# Substitutions in a nanobody against a bacterial nucleotidyltransferase domain

The nanobody covered a surface of helices, strands and loops on a bacterial polymerase beta nucleotidyltransferase domain-containing protein. Exposed aromatic and aliphatic side chains lay there beside acidic ones.

Target sequence: MMDYVIAWKDRIRGDEEKRVKLFQEAMDAAIHAAQILVDEFGASKVYLFGSLLNIDDFTIHSDVDIAVEGLKVELYFKALNHIWAILPRGVGIDLVPLEDAGESLKAKIFEIGAILYEKRLAYP

Starting nanobody (VHH, 116 residues): QLQLVESGGGLVQAGGSMRLSCAASGSVSTYVSGWHRQAPGKQRELVAAILRDATNYDDSVKGRFTISRDNTKNTVYLQMNSLKVEDTAVYYCARVSLDAGRTRYWGQGTQVTVSS

Predicted structure:
Amino acid sequence: MMDYVIAWKDRIRGDEEKRVKLFQEAMDAAIHAAQILVDEFGASKVYLFGSLLNIDDFTIHSDVDIAVEGLKVELYFKALNHIWAILPRGVGIDLVPLEDAGESLKAKIFEIGAILYEKRLAYP
Amino acid sequence: QLQLVESGGGLVQAGGSMRLSCAASGSVSTYVSGWHRQAPGKQRELVAAILRDATNYDDSVKGRFTISRDNTKNTVYLQMNSLKVEDTAVYYCARVSLDAGRTRYWGQGTQVTVSS
């Protein structure tokens, strides 16, 4: 009985450590993706939403959920391909053009989302 | 809820052409539509995707396959020309909704077999 309790506790700790590590890697990838979108693809602002906002909501099956403002539609798939290359193994990407998002999603992003990166305006 | 129905698959000789259709039923806004394929013993792979007028193709099908859509019929098409035996696979259409929580919808798949 005691040996089973110890083994069960070790399994839970190991699973939690993997989850936390993946969360950190996914967050790093989200920040990097936001930089790519703005600096390489000309987007104006990038928001984080979904489960990456709070480690307690994150699972090993979670996607990186980001919304992008000002990304030209003809660049969407090229940008998505660049971001896909930097994701942790097993982590998907959900790249939402804010201009195409439904009103309920926009409201959630503006209420509880976080700005990851935004373009600095050139001063004339 | 969105339901996707593929049609147009079947048997075709190498060098031939075929058009797949993916009709959607339901009232969910979608912003990315695409076609994937899975050959026996291989992983499912993206073949083509479309967002408004922007398109994306796997390198193996560029110049041979064309994705298009008819918004009045809520239908996405894959025109496949110059078919090769290597194109043999089950083809799945997919759509990504703009709902909160984003949902990916898949069709049931349609078999395309290219004979030499």
């Amino acid at each position: 009985m005691m040996d089973y309790v110890i083994a069960w506790k070790d399994r839970i700790r190991g699973d939690e450590e993997k989850r936390v590590k993946l969360f950190q890697e996914a967050m790093d990838a989200a920040i990097h993706a936001a930089q790519i979108l703005v600096d390489e693809f000309g987007a104006s602002k990038v928001y984080l939403f979904g489960s990456l906002l709070n480690i307690d909501d994150f699972t090993i099956h979670s996607d990186v959920d980001i919304a992008v403002e000002g990304l030209k539609v003809e660049l969407y798939f090229k940008a998505l391909n660049h971001i896909w290359a930097i994701l942790p193994r097993g982590v998907g990407i959900d790249l939402v053009p804010l201009e195409d998002a439904g009103e309920s999603l926009k409201a959630k992003i503006f209420e509880i989302g976080a700005i990851l990166y935004e373009k600095r305006l050139a001063y004339p | 809820q969105l339901q996707l129905v593929e049609s147009g698959g079947g048997l075709v000789q190498a060098g031939g052409s075929m058009r797949l259709s993916c009709a959607a039923s339901g009232s969910v806004s979608t912003y990315v539509s695409g076609w994937h394929r899975q050959a026996p013993g291989k992983q499912r792979e993206l073949v083509a995707a479309i967002l408004r007028d922007a398109t994306n193709y796997d390198d193996s099908v560029k110049g041979r396959f064309t994705i298009s859509r008819d918004n009045t019929k809520n239908t996405v098409y894959l025109q496949m020309n110059s078919l090769k035996v290597e194109d043999t696979a089950v083809y799945y259409c997919a759509r990504v909704s703009l709902d909160a929580g984003r949902t990916r919808y898949w069709g049931q798949g349609t078999q395309v077999t290219v004979s030499s």

Residues are numbered sequentially along each chain, not by an antibody convention. All structures and effects on binding were computed, so they are plausible estimates rather than measurements.

At the start, binder CDR2 residues Ala49, Leu51, Ala54 and Asn56, together with CDR1 Val32, covered a helical patch formed by target Val73, Tyr76 and Phe77. Binder Tyr31 lay against the target strand from Leu95 to Pro97, while binder Arg52 and Arg102 paired with target Asp100 and Asp94, respectively. Each trial modified the best design so far, called the template.

## Trial 1: Ile50→Tyr

Tyrosine replaced CDR2 Ile50, which only grazed target Phe77. Predicted binding deteriorated relative to the template. The variant could not be placed reliably on the target, so no contacts were available to explain the loss.

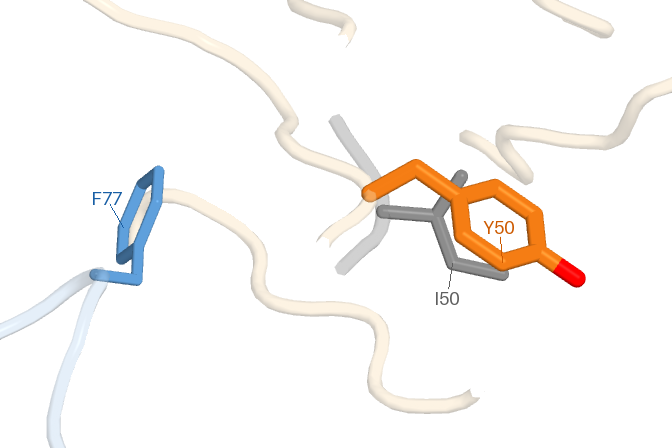
Ile50→Tyr beside target Phe77, with the old side chain in gray, the new one in orange and the target in blue. Throughout, dashed lines are the polar contacts of just the one model drawn; some don't hold up in repeat predictions, and the text doesn't count them.

## Trial 2: Leu98→Trp

CDR3 Leu98, which rested against target Asp100, became tryptophan. With this substitution, the binder was predicted to outbind the template by a wide margin, and it became the new template.

Trp98 contacted target Tyr76, Val96, Pro97 and Asp100, hydrogen-bonded to Asp94, and formed a backbone hydrogen bond with Gly102. Binder Arg102 gained a salt bridge to target Asp63, although binder Tyr31 lost its contacts with target Leu95 and Pro97, and binder Val32 its packing with Tyr76. The broad indole probably covered this largely nonpolar surface more fully than leucine could.

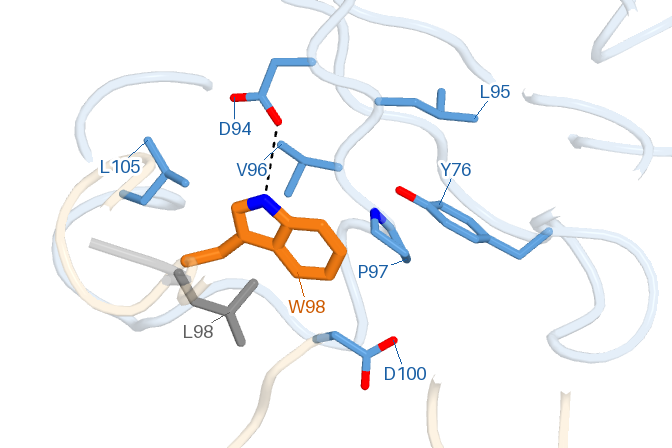
Leu98→Trp among target Tyr76, Asp94, Val96, Pro97 and Asp100.

## Trial 3: Arg52→Val

Valine replaced CDR2 Arg52, which lay against target Val73 and formed a salt bridge with target Asp100. The prediction was that this greatly weakened binding. Valine kept the Val73 contact but could not pair with the carboxylate, the likely cause of the loss. A new hydrogen bond from the backbone of binder Asp99 to target Ser104 did not compensate.

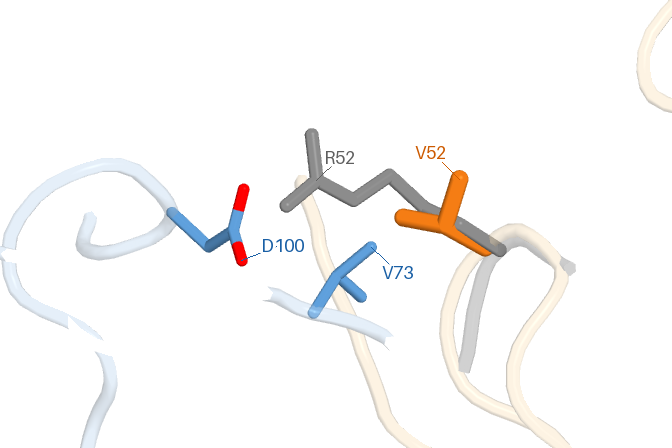
Arg52→Val beside target Val73 and Asp100.

## Trial 4: Asp99→Ser

CDR3 Asp99, in marginal contact with target Gly102 through Leu105, was changed to serine. The variant was expected to lose affinity. Serine skirted the same residues, so the contacts did not account for the difference.

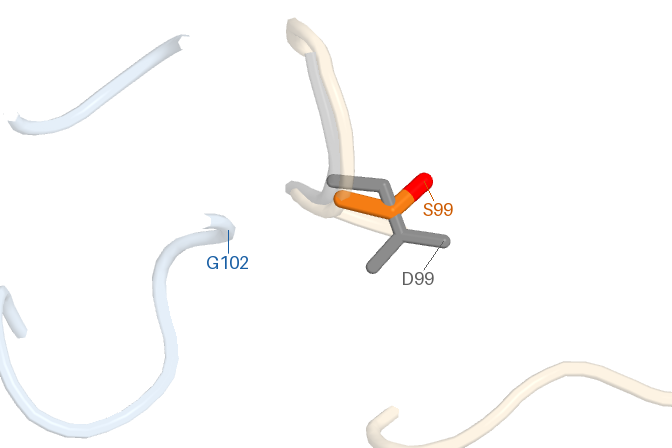
Asp99→Ser near target Gly102.

## Trial 5: Trp98→Met/Ala100→Gln

Methionine replaced Trp98, which spanned target Tyr76, Val96, Pro97 and Asp100, and glutamine replaced binder Ala100, which brushed target Ser104, Leu105 and Lys108. Modelled binding deteriorated sharply.

Met98 lay against target Phe49, Val96 and Leu105 without tryptophan's hydrogen bonds, and Gln100 found no stable partner. Binder Tyr31 regained contact with target Pro97. Loss of the aromatic ring was a plausible cause, but neither substitution was tested alone.

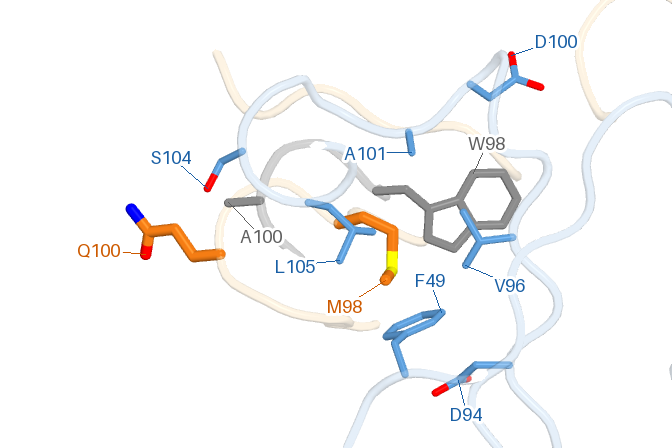
Trp98→Met/Ala100→Gln with target Phe49, Val96, Asp100, Ser104 and Leu105.

## Trial 6: Trp98→Phe

Trp98, with the same packing partners and its hydrogen bond to target Asp94, became phenylalanine. The resulting binder was predicted to underperform the template.

Phe98 retained target Val96, Pro97 and the backbone bond with Gly102, but no longer engaged Tyr76, Asp94 or Asp100. The bridge from binder Arg102 to target Asp63 also disappeared. The smaller, wholly nonpolar ring apparently supplied only part of what the indole did.

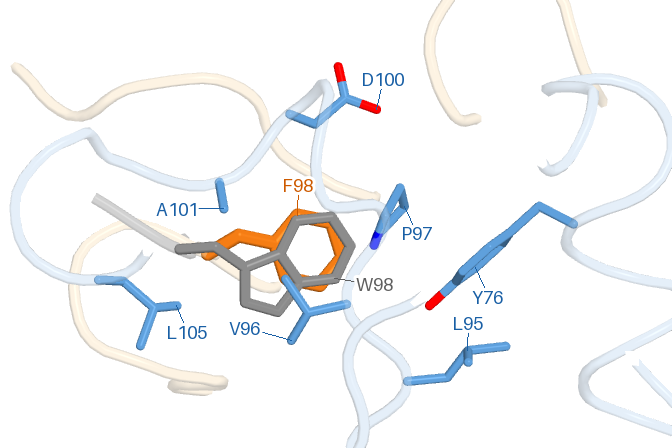
Trp98→Phe among target Tyr76, Val96, Pro97 and Asp100.

## Trial 7: Arg52→Gly

Glycine replaced Arg52, removing the side chain that met target Val73 and Asp100. The calculations suggested much weaker binding. Gly52 scarcely reached Val73, and the backbone of binder Asp99 again bonded to target Ser104. Because valine had preserved the packing and also fared badly, the missing salt bridge was the likeliest shared cause.

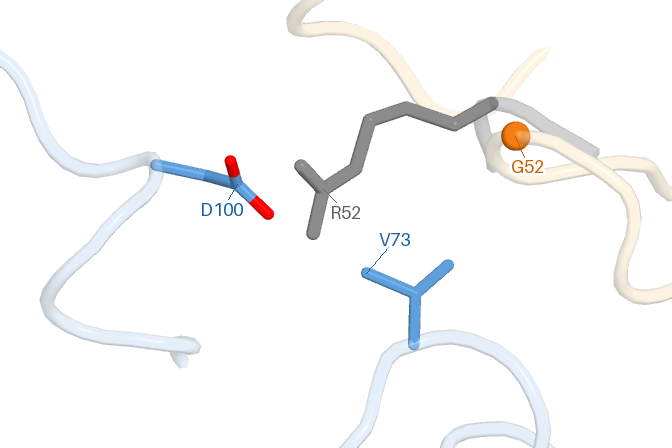
Arg52→Gly beside target Val73 and Asp100.

## Trial 8: Ala49→Ile/Trp98→Ile

Isoleucine replaced both CDR2 Ala49, which sat against target Phe77, and Trp98, which covered the surface around target Val96 and Pro97. The variant was predicted to lose much of its affinity. No dependable model of the complex emerged. Crowding at position 49 and loss of the ring at 98 were both possible causes and could not be separated.

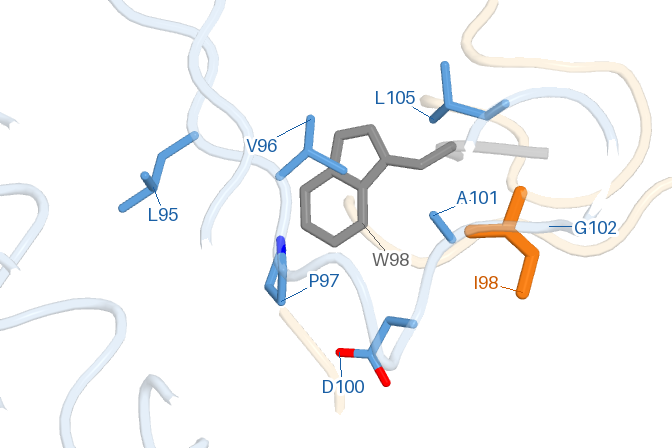
The Trp98→Ile substitution with target Val96, Pro97, Asp100 and Gly102.

## Trial 9: Asp99→His

Histidine replaced Asp99 at the fringe of target Gly102 through Leu105. Computed binding declined relative to the template, even though His99 made a backbone hydrogen bond to target Ser104. Together with the serine result, this suggested that aspartate contributed through charge or loop shape, which the contacts did not establish.

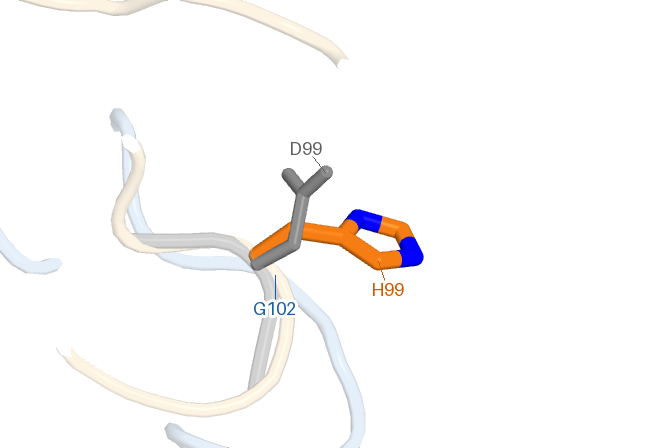
Asp99→His near target Gly102.

## Trial 10: Arg102→Val

CDR3 Arg102, which formed salt bridges with target Asp63 and Asp94, became valine. A binder carrying this substitution was expected to bind far more tightly than the template, and it was carried forward.

Val102 nestled against target Phe49 and Asp94. Binder Arg104 took over the pairing with Asp94, while Trp98 lost its hydrogen bond to that residue. The gain may have come from adding compact nonpolar packing while a nearby arginine still satisfied the carboxylate.

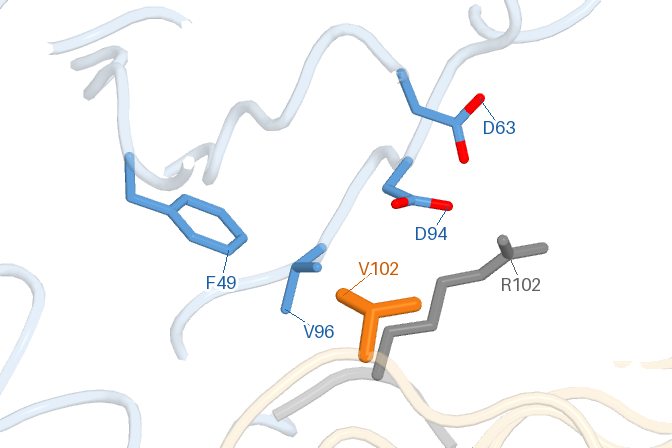
Arg102→Val among target Phe49, Asp63, Asp94 and Val96.

## Trial 11: Ala100→Asp

Aspartate replaced binder Ala100, which lightly touched target Ser104, Leu105 and Lys108. The estimate was that binding stayed about the same, and the template was retained. The new residue hydrogen-bonded to target Lys108 through its backbone, an interaction that does not require an acidic side chain.

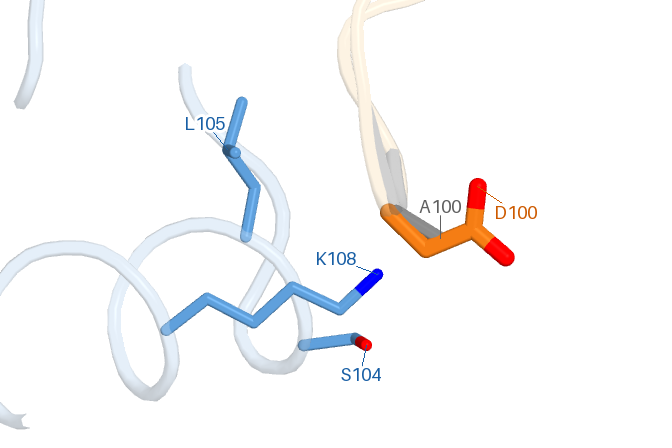
Ala100→Asp near target Ser104, Leu105 and Lys108.

## Trial 12: Tyr31→Pro/Gly101→Ala

Proline replaced CDR1 Tyr31, which by then rested on target Asp100, and alanine replaced CDR3 Gly101, which grazed target Leu105. The variant was predicted to gain affinity and became the template.

Pro31 and Ala101 made only glancing contact with those same residues, and binder Val32 lost its packing with target Phe77. The contacts therefore did not explain the gain. Both substitutions restrict backbone freedom and might have steadied the loops, but neither could be credited individually.

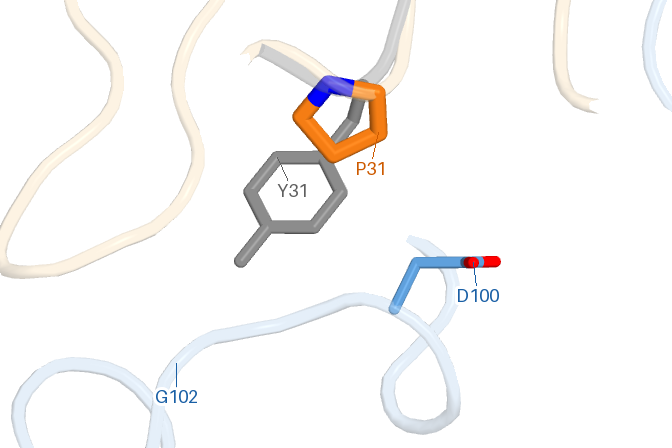
The Tyr31→Pro substitution near target Asp100 and Gly102.

## Trial 13: Asn56→Leu

CDR2 Asn56, which lay against target Phe77, became leucine. With this change, the binder was expected to track the template closely, and it was not adopted. Leu56 kept Phe77 and also reached target Trp84, but extending the nonpolar contact there brought no evident benefit.

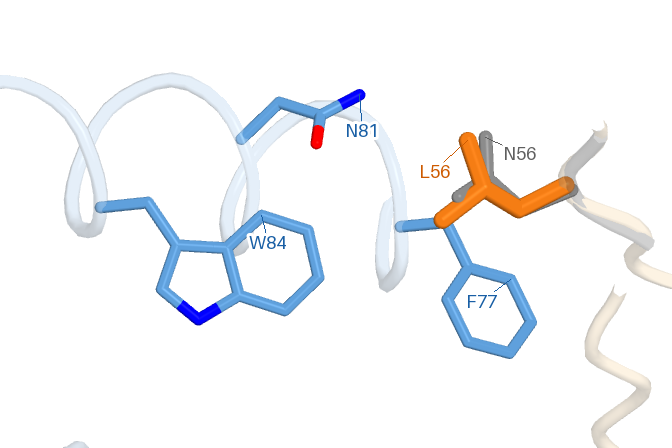
Asn56→Leu beside target Phe77, Asn81 and Trp84.

## Trial 14: Ala100→Val

Valine replaced binder Ala100, whose backbone hydrogen-bonded to target Lys108 in this template. The prediction left binding essentially unchanged, so alanine stayed. Val100 exchanged that bond for packing against target Ser104, consistent with a position tolerant of modest side chains.

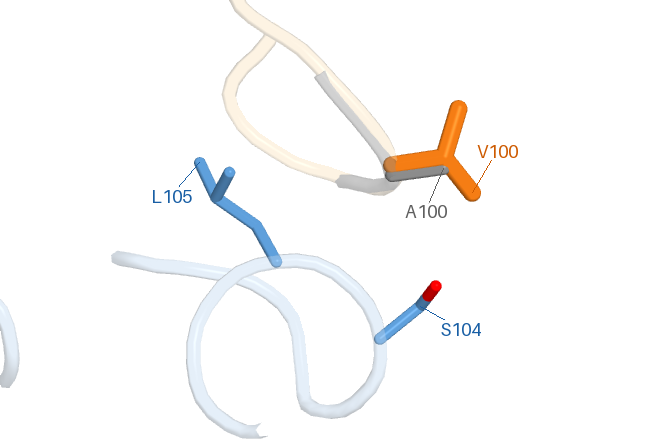
Ala100→Val near target Ser104 and Leu105.

## Trial 15: Val32→Glu/Ile50→Leu

Glutamate replaced CDR1 Val32, which skimmed target Tyr76, and leucine replaced CDR2 Ile50, at the edge of target Phe77. The variant was predicted to keep about the template's affinity and was not carried forward. Both new residues remained peripheral to these aromatic rings, which perhaps explained the tolerance. Binder Trp98 lost its packing with Tyr76 at no evident net cost.

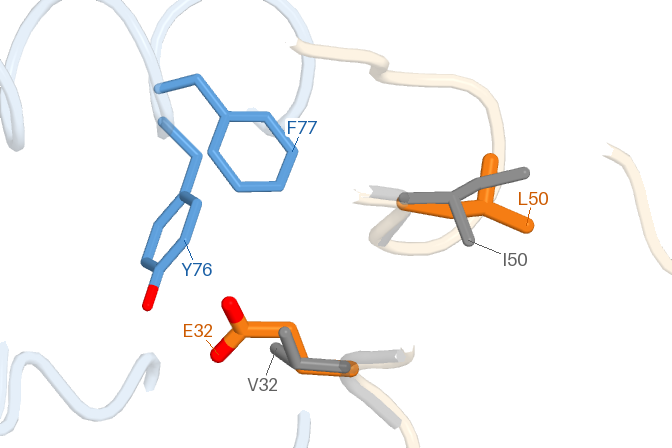
Val32→Glu/Ile50→Leu beside target Tyr76 and Phe77.

## Trial 16: Trp98→Tyr/Ala100→Asp

Tyrosine replaced Trp98, which contacted target Tyr76, Val96, Pro97 and Asp100, and aspartate replaced binder Ala100, which bonded to target Lys108. Predicted binding held steady, and the template was kept.

Tyr98 covered target Val96, Pro97, Asp100 and Ala101, and the backbone bonds to target Gly102 and Lys108 persisted. Binder Val32 now packed against target Tyr76, and binder Pro31 against target Asp100. Since Ala100→Asp alone had been neutral in an earlier template, tyrosine seemed an adequate substitute here, perhaps because it too combines a large ring with a polar group.

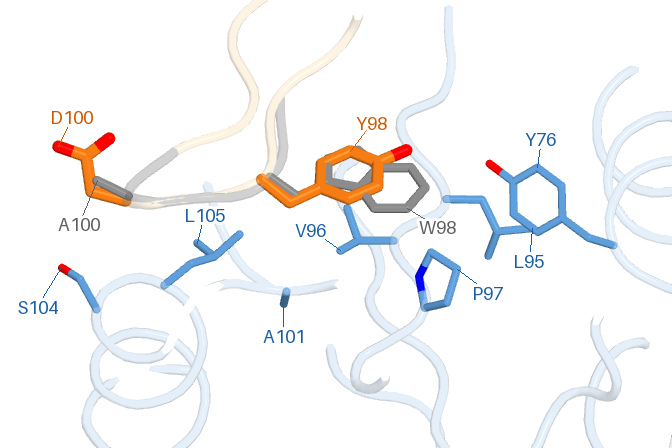
Trp98→Tyr/Ala100→Asp with target Tyr76, Val96, Pro97, Ala101 and Ser104.

## The resulting design

The best design overall was that of trial 12, which carried Tyr31→Pro/Leu98→Trp/Gly101→Ala/Arg102→Val. It was predicted to bind far better than the start, and its interface was modelled with confidence.

Final sequence: QLQLVESGGGLVQAGGSMRLSCAASGSVSTPVSGWHRQAPGKQRELVAAILRDATNYDDSVKGRFTISRDNTKNTVYLQMNSLKVEDTAVYYCARVSWDAAVTRYWGQGTQVTVSS

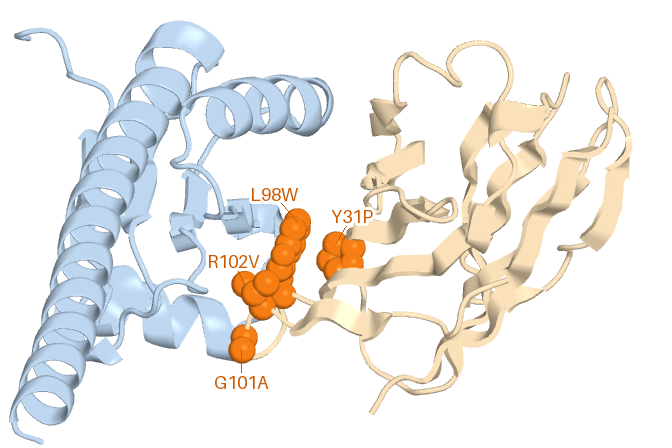
The whole final complex, with the target in pale blue, the binder in pale orange and the side chains that differ from the start as orange spheres.

## What the target wants from a binder

The predictions favored a large aromatic residue at binder position 98 over target Val96 and Pro97, either tryptophan or, in the one combination tried, tyrosine. They also favored Arg52 opposite target Asp100, and a compact valine at 102 against target Phe49, with binder Arg104 pairing with target Asp94. Binder Ala49, Leu51, Ala54 and Asn56 covered the helical patch around target Phe77. Asp99 and the Pro31/Ala101 pair were preferred in the binder for less clear reasons, whereas position 56 accepted leucine and position 100 accepted aspartate or valine.

The predictions argued against removing the charge at binder position 52, placing leucine or phenylalanine at 98, changing Asp99 to serine or histidine, and introducing tyrosine at 50. Methionine and isoleucine at 98 also fared poorly, although each was tried only alongside another substitution.